# Fitting a nanobody to ribosomal protein bS6

A tyrosine on a strand of the target, small ribosomal subunit protein bS6 from Verrucomicrobiota, offers a binder both an aromatic ring to lean on and a backbone to hydrogen-bond with. Around it lie hydrophobic and charged residues from nearby helices and loops. All structures and outcomes here are computed, not measured: each effect on binding reflects a prediction model's assessment of the interface.

Target sequence: MKRYEGLYILETAGKEENIKEAIDKISDEIKAHKGKVENVQKMDKKPFARGDAERNEGYYVNIIFQAPNDALPGLRSKLALTGLIYRQLYIIEPPPPRVKAKPALETTKA

Starting nanobody: QVQLVETGGGLVQPGGSLRLSCTASGFTLSNHNTTWYRQAPGKQRELVAVINSIDGETNYTDSVRGRFTISRDNTKNMVYLQMNSLKPEDTAVYYCNVPFSSSWGQGTQVTVSS

Backbone model:
């Protein structure tokens, strides 16, 4: 099992219910790949750096999860197939530090 | 008014090819991820292929990977599904759509007879 940070840019058509549906689909797919969601952080709408006149923003979500080492290629493909996600990026998170000082990485409390 | 229309289905022998077309009125398809779905008799609708609106990346369900190709032509506001090496299990009504659209077309029937 490894710990990952997934950054997702969602197509939501601007409605809150669509954000929840997309996040639920991502969470379900992580579980289907033997993963466990630890944390979900909704970040907000942000403009695309190169958006055209009809599309100039996306909704950013950060999800911390654990999954088997071999889960990411299948997870990425299945999520891309949903059509709900403009971009997905994955970063391997270090394990929390074992020292007494408790703020590990600030992202572990999000 | 937003409308999606699928065309290009038909009857074909195994190993044959078809090209499906998805057209839209009332919006620009290239601004949305566009997805092809299919539904066989007695089965649930399944995702087949998607083309990403931002970078044009394509993705496919495993059963069609290497045989089907999704593409788009922005000058015609069209998305296509090229289906090669067709098999009887590809028999279904095929639909295109965009995320969170409530507007489904009638679909186009693809029948692969063995």
């Amino acid at each position: 099992m490894k710990r990952y940070e997934g950054l997702y840019i969602l197509e939501t058509a601007g409605k809150e219910e669509n954000i929840k549906e997309a996040i639920d689909k991502i969470s379900d797919e992580i579980k289907a790949h033997k993963g466990k969601v630890e944390n979900v952080q909704k970040m907000d709408k942000k403009p695309f750096a190169r958006g055209d006149a009809e599309r100039n923003e996306g909704y950013y979500v950060n999800i911390i999860f654990q999954a088997p080492n071999d889960a990411l290629p299948g997870l990425r493909s299945k999520l891309a197939l949903t059509g709900l996600i403009y971009r997905q990026l994955y970063i391997i998170e270090p394990p929390p530090p074992r020292v007494k000082a408790k703020p590990a990485l600030e992202t572990t409390k999000a | 008014q937003v409308q999606l229309v699928e065309t290009g289905g038909g009857l074909v022998q195994p190993g044959g090819s078809l090209r499906l077309s998805c057209t839209a009125s009332g919006f620009t398809l290239s601004n949305h991820n566009t997805t092809w779905y299919r539904q066989a008799p007695g089965k649930q609708r399944e995702l087949v292929a998607v083309i990403n609106s931002i970078d044009g990346e394509t993705n496919y369900t495993d059963s069609v990977r290497g045989r089907f190709t999704i593409s788009r032509d922005n000058t015609k506001n069209m998305v296509y599904l090229q289906m090669n090496s067709l098999k009887p299990e590809d028999t279904a009504v095929y639909y295109c759509n965009v995320p969170f659209s409530s507007s489904w077309g009638q679909g186009t029937q693809v029948t692969v007879s063995s």

Numbering is sequential along each chain and follows no antibody scheme. The tyrosine is target Tyr86. In the starting design, our first lead, binder Asn33 and Asn52 hydrogen-bond to the backbone between target Gly83 and Tyr86. Binder Leu47 and Val50 cover target Leu81, binder Glu57 forms a salt bridge with target Arg76, and binder Phe100 lies against the surface around target Glu11.

## 1. Asn33Leu

Asn33Leu, in CDR1, is expected to hurt binding. The asparagine hydrogen-bonds to the backbone of target Gly83 and Ile85 and rests against Tyr86. Leucine is similar in size but has no polar group, which probably explains why the variant cannot be placed reliably on the target.

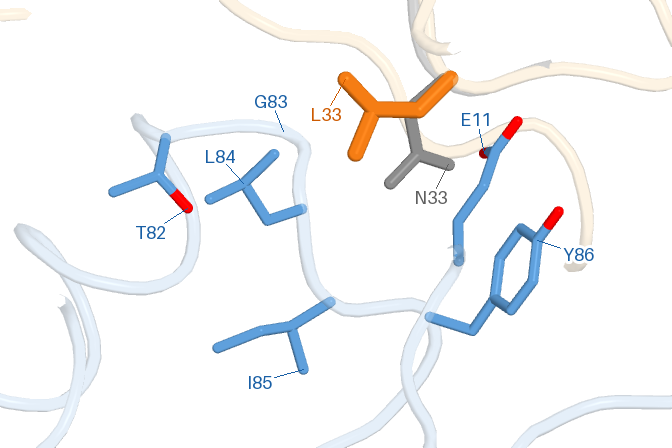
Asn33Leu overlaid on the earlier pose, with the old side chain gray, the new one orange, and target residues including Gly83, Ile85 and Tyr86 blue. Throughout, dashed lines are the polar contacts of just the one model drawn; a bond that most other predictions lack is treated as absent in the text.

## 2. Ser53Arg + Asn59His

The CDR2 pair Ser53Arg + Asn59His ranks lower than the current lead. Ser53 only grazes target Arg55 and Tyr86, while Asn59 lies against target Ser77 and Ala80. No dependable complex emerges. An arginine near target Arg55 could be repelled, but either replacement may be responsible.

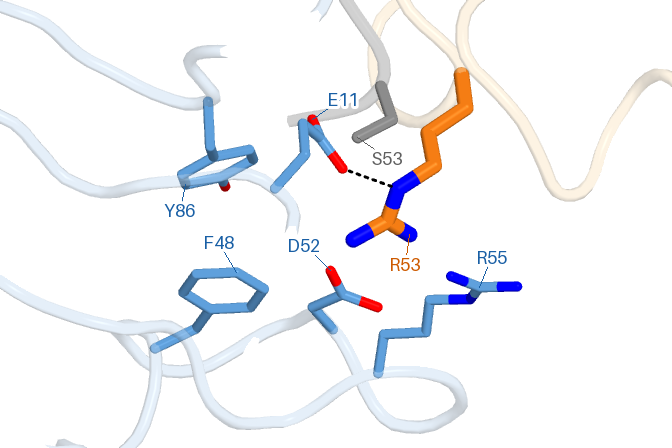
Ser53Arg beside target Asp52, Arg55 and Tyr86.

## 3. Phe100Arg

In CDR3, Phe100Arg is computed to be unfavorable. The ring contacts target Glu11, Thr12, Asn18, Glu21 and Leu84, and with arginine the binding mode becomes uncertain. Nearby glutamates might seem to invite a positive charge, but in this background charge apparently cannot make up for lost aromatic packing.

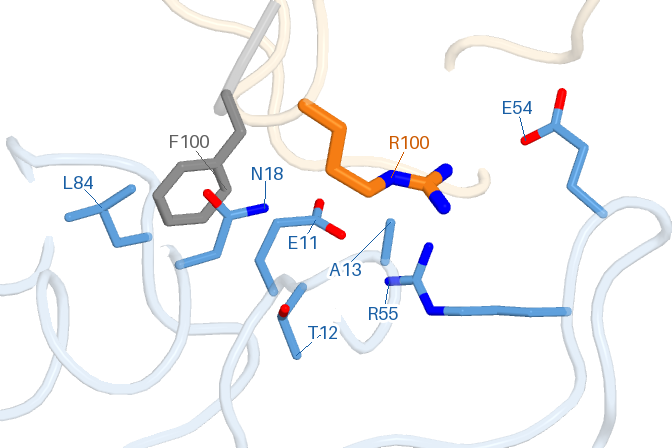
Phe100Arg among target Glu11, Thr12, Asn18 and Leu84.

## 4. Val50Ala + Phe100Arg + Ser102Lys

Val50Ala + Phe100Arg + Ser102Lys is predicted to be advantageous and becomes the current lead. In CDR2, Ala50 keeps valine's contact with target Leu81. Arg100 packs against target Glu11 alone, and position 102 has no consistent partner before or after. Binder Ser53 gains a backbone hydrogen bond to target Arg55, Pro99 moves from target Glu11 to Gly83, and Asn59 leaves target Ser77.

Since Phe100Arg alone ranks lower, one or both companions evidently offset it or change its effect. Smaller alanine may let the nanobody settle differently, though no variant tests it separately.

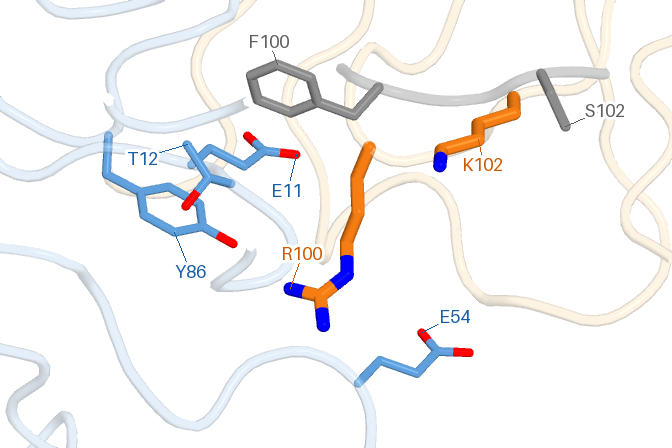
Phe100Arg and Ser102Lys near target Glu11 and Thr12, with the old binder overlaid on the new pose.

## 5. Phe27Leu + Asn31Leu + Ser53Arg

Phe27Leu + Asn31Leu + Ser53Arg ranks far lower. In the current lead, Phe27 hardly reaches target Glu54, but Asn31 hydrogen-bonds to target Asp52 and Glu54, and Ser53 to target Arg55. The variant has no trustworthy placement. Leucine beside acidic groups and arginine beside another arginine are both plausible causes.

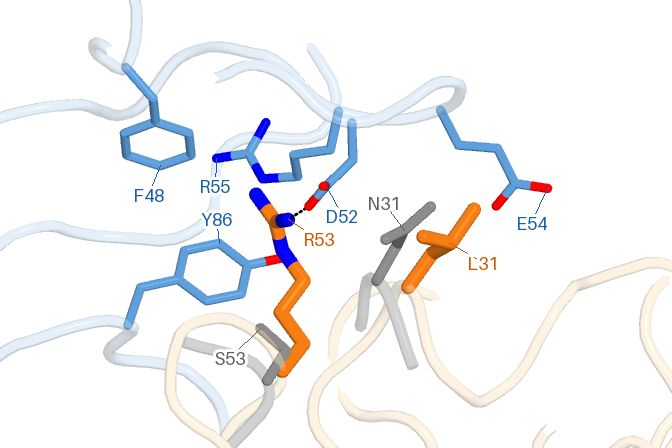
Ser53Arg and Asn31Leu with target Asp52, Glu54 and Arg55.

## 6. Ser53Gly

On its own, Ser53Gly is predicted to be damaging. Serine's hydrogen bonds to target Arg55 disappear, and glycine finds no lasting contact. Binder Thr28 and Asn31 also lose their bonds to target Glu54, as does Asn33 to target Glu11. In this lead, serine seems to steady a polar network extending into CDR1.

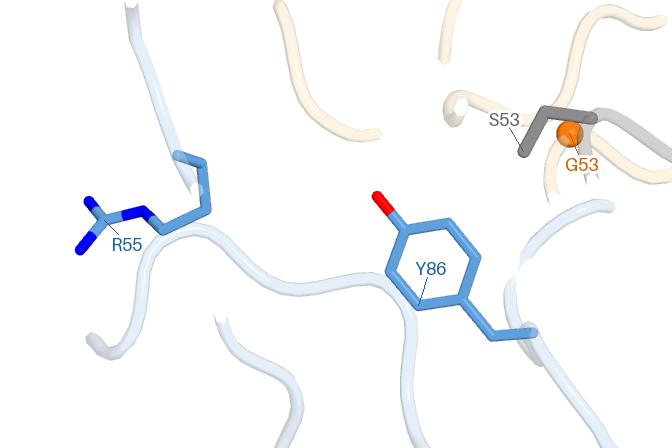
Ser53Gly next to target Arg55 and Tyr86.

## 7. Asn31Phe + Ser53Leu + Ile54Val

Together, Asn31Phe + Ser53Leu + Ile54Val are expected to hurt binding greatly. Hydrophobic side chains replace those that hydrogen-bond to target Asp52, Glu54 and Arg55, while valine shortens a residue lying against target Arg55 and Tyr86. The docking is unresolved, perhaps because charged groups are costly to cover without polar partners.

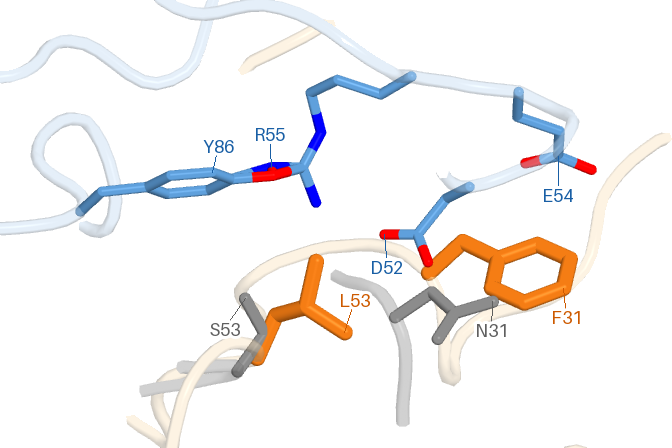
Asn31Phe and Ser53Leu near target Asp52, Glu54, Arg55 and Tyr86.

## 8. Ser53Gly + Ile54Leu + Asn59Asp

Ser53Gly + Ile54Leu + Asn59Asp is computed to be strongly unfavorable, with no reliable bound arrangement. Glycine already carries a cost in this background. Leucine additionally reshapes the side chain against target Arg55 and Tyr86, and aspartate brings a charge to where Asn59 touches nonpolar target Ala80. Either could deepen the loss.

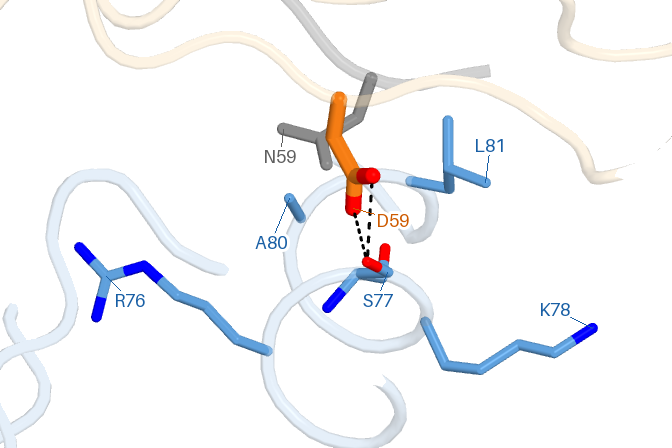
Asn59Asp beside target Arg76, Ser77, Ala80 and Leu81.

## 9. Thr28Tyr + His32Asp + Asn52Trp

The variant Thr28Tyr + His32Asp + Asn52Trp ranks far below the current lead. Thr28 bonds through its backbone to target Glu54, and His32 only brushes target Glu11 and Glu54. Asn52 hydrogen-bonds to the backbone of target Ile85 and Tyr86, a close fit that bulky tryptophan is unlikely to reproduce. It is a natural suspect, but the modelled complex is too uncertain to assign blame.

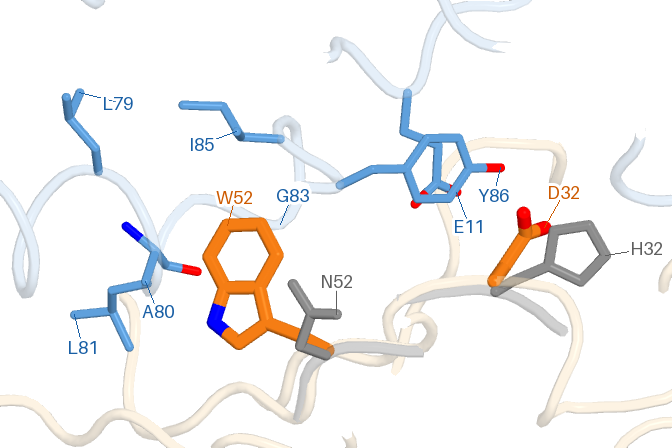
Asn52Trp and His32Asp overlaid on the earlier pose, with target Glu11, Ala80, Ile85 and Tyr86.

## 10. Ile54Arg

Ile54Arg is expected to help binding greatly and is carried forward. Isoleucine rests against target Arg55 and Tyr86. Arginine lies along target Tyr86 and Arg87 and adds a hydrogen bond to the Tyr86 backbone. Its long stem and polar tip apparently outweigh the nearby like charge of Arg87.

Elsewhere, binder Asn31 gains a backbone hydrogen bond to target Arg55, and Arg100 bonds to the backbone of target Glu11 while nearing positive Arg55. Binder Ser53 loses its bonds to Arg55, and Asn33 its bond to Glu11.

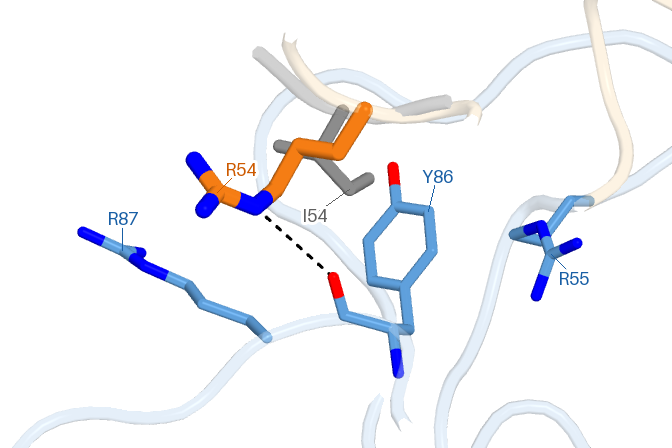
Ile54Arg with target Arg55, Tyr86 and Arg87.

## 11. Ala50Ile

Ala50Ile is predicted to be severely damaging. Alanine sits against target Leu81, whereas isoleucine yields no convincing complex. A larger hydrophobe can look attractive opposite leucine, yet space here seems limited: alanine and valine both make the contact, and isoleucine may hold the surfaces apart.

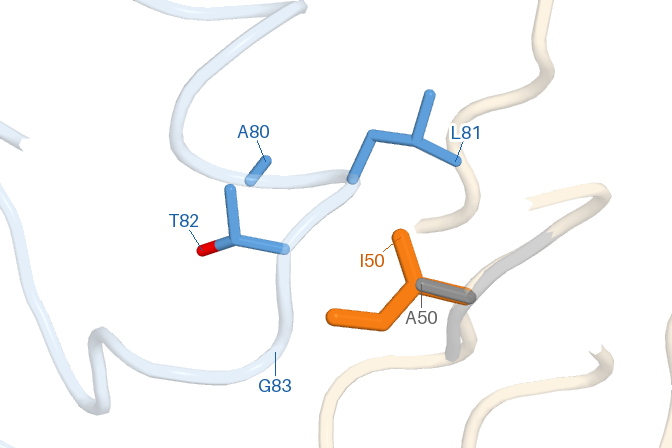
Ala50Ile overlaid on the earlier pose, beside target Ala80, Leu81 and Thr82.

## 12. Asn52Ile

With Asn52Ile, the design ranks much lower. Hydrogen bonds to the backbone of target Ile85 and Tyr86 give way to packing against target Ala80, and the nanobody shifts. Binder Asn31 loses its bond to target Glu54, and Lys102 its bond to target Asn18. The amide thus appears to help position the whole binder.

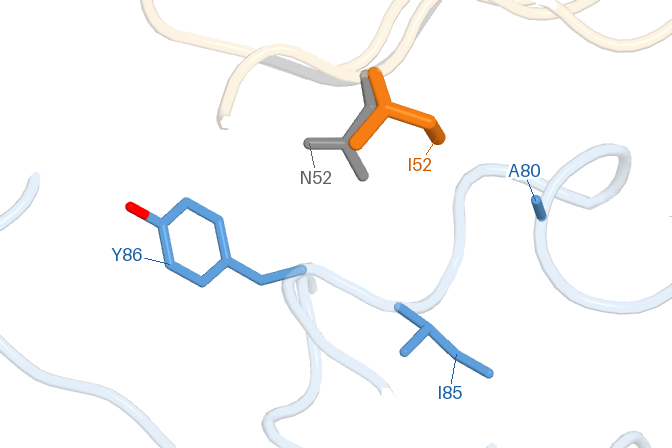
Asn52Ile among target Ala80, Ile85 and Tyr86.

## 13. Pro99Ala

Pro99Ala is computed to be unfavorable. Proline lies against target Gly83, while alanine touches target Glu11 instead. Binder Asn59 loses contact with target Leu81, although Asn31 and Ser53 gain hydrogen bonds to target Asp52 and Arg55, respectively. Proline's fit and rigidity may be worth more than these extra bonds.

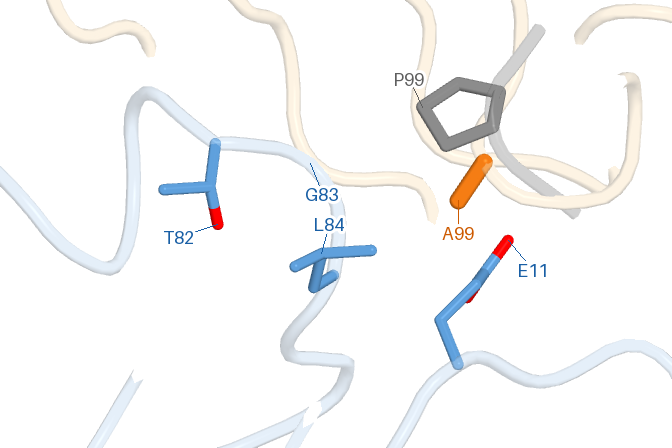
Pro99Ala near target Glu11, Gly83 and Leu84.

## 14. Asn59Tyr + Arg100His

Asn59Tyr + Arg100His is expected to hurt badly. Asn59 contacts target Ala80 and Leu81. Arg100 bonds to the backbone of target Glu11 and touches Glu11, Ala13 and Arg55. The variant finds no clear orientation; tyrosine may crowd the target helix, and histidine may lack arginine's reach.

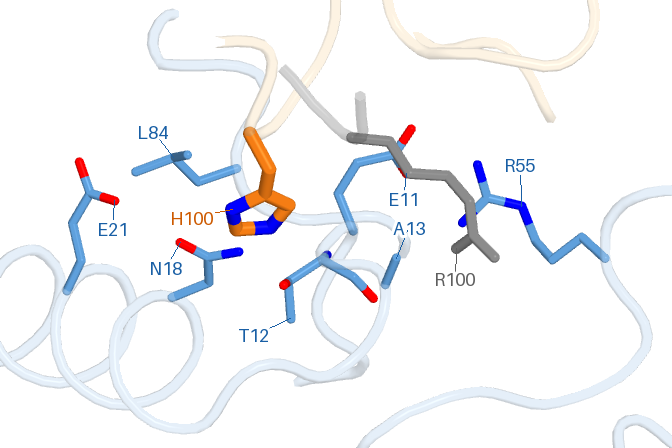
Arg100His overlaid on the earlier pose, with target Glu11, Ala13 and Arg55.

## 15. Arg100Gly

Arg100Gly ranks far lower. Glycine gives up arginine's packing and its bond to target Glu11, and merely skims target Thr12 and Asn18. Binder Lys102 loses its bond to Asn18, while Asn31 gains one to target Asp52. Removing the like charge near target Arg55 seemingly cannot compensate for leaving this surface uncovered.

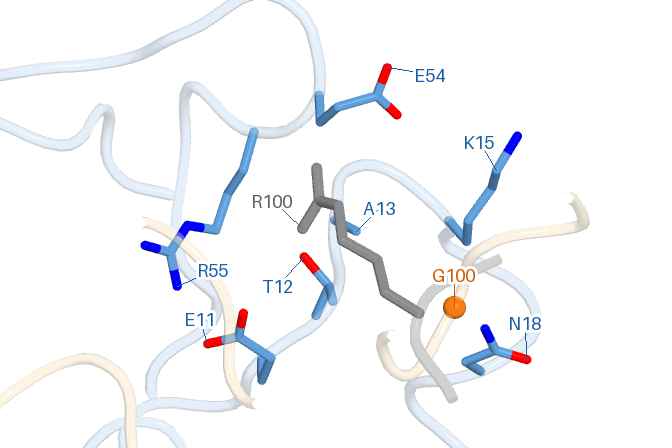
Arg100Gly among target Glu11, Thr12, Asn18 and Arg55.

## 16. Thr35Asp + Asn59Gly + Pro99Ser

Thr35Asp + Asn59Gly + Pro99Ser is predicted to be very damaging, and no credible docking results. Thr35 lightly touches target Leu81, Thr82 and Gly83, an uncharged patch where aspartate may be buried without a partner. The other replacements remove Asn59's side chain from target Ala80 and Leu81, and proline's ring from target Gly83. Their individual costs cannot be separated.

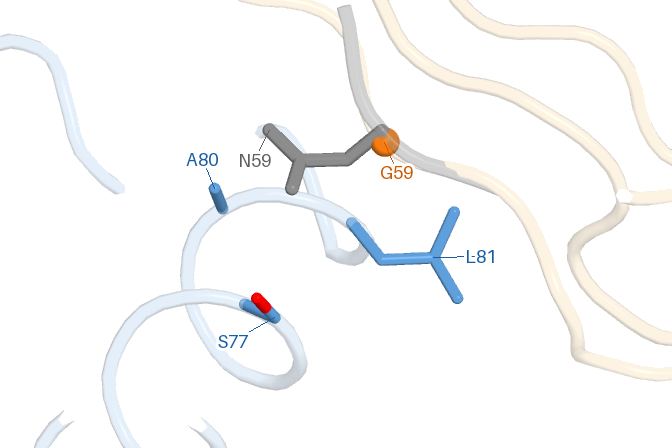
Asn59Gly overlaid on the earlier pose, beside target Ser77, Ala80 and Leu81.

## 17. Ser53Gly + Ser101Asn

Ser53Gly + Ser101Asn is computed to be favorable and becomes the current lead. Position 53 makes only glancing contact before and after, and position 101 has no steady partner. Binder Asn31 loses hydrogen bonds to target Glu54 and Arg55, and Asn52 its bond to target Ile85, so the contacts do not explain the gain.

Unlike in variant 6, serine has already lost its bonds to target Arg55 following Ile54Arg, which may make it easier to give up. Neither replacement can be credited alone.

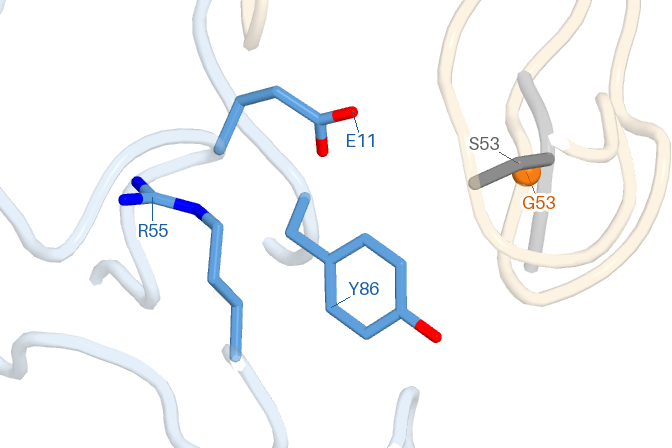
Ser53Gly with target Glu11, Arg55 and Tyr86.

## The resulting design

Variant 17 is the best overall, with a confidently predicted interface that ranks far above the start. It carries Val50Ala + Ser53Gly + Ile54Arg + Phe100Arg + Ser101Asn + Ser102Lys.

Final sequence: QVQLVETGGGLVQPGGSLRLSCTASGFTLSNHNTTWYRQAPGKQRELVAAINGRDGETNYTDSVRGRFTISRDNTKNMVYLQMNSLKPEDTAVYYCNVPRNKSWGQGTQVTVSS

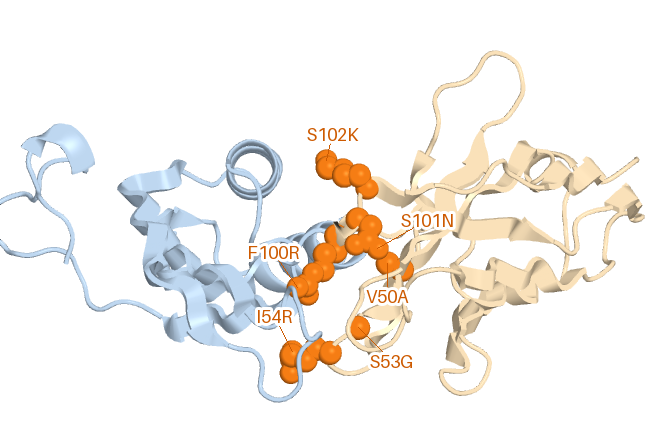
The final complex, with the target pale blue, the binder pale orange, and side chains that differ from the start as orange spheres.

## What this target wants from a binder

The predictions favor polar side chains that meet the target's backbone from Gly83 to Tyr86: asparagine at binder positions 33 and 52, where hydrophobes of similar size rank lower. Arginine at 54, lying along target Tyr86 and Arg87, is the only replacement with a large predicted benefit by itself.

Around target Ala80, Leu81 and Gly83, they favor close packing by binder Leu47, a small residue at 50, Asn59 and Pro99. Position 100 appears to need a substantial side chain over target Glu11, with phenylalanine preferred in the starting background and arginine serving in the later one. Binder Glu57 and Lys102 form modelled salt bridges with target Arg76 and Glu21, and binder Asn31 ends up bonded to the backbone of target Arg50, though none of these is tested alone.

The predictions argue against isoleucine at 50, glycine at 100 and, less certainly, hydrophobes at 31 or bulky residues at 53. They also favor judging each replacement in context, since Phe100Arg and Ser53Gly each rank lower alone yet belong to the best design.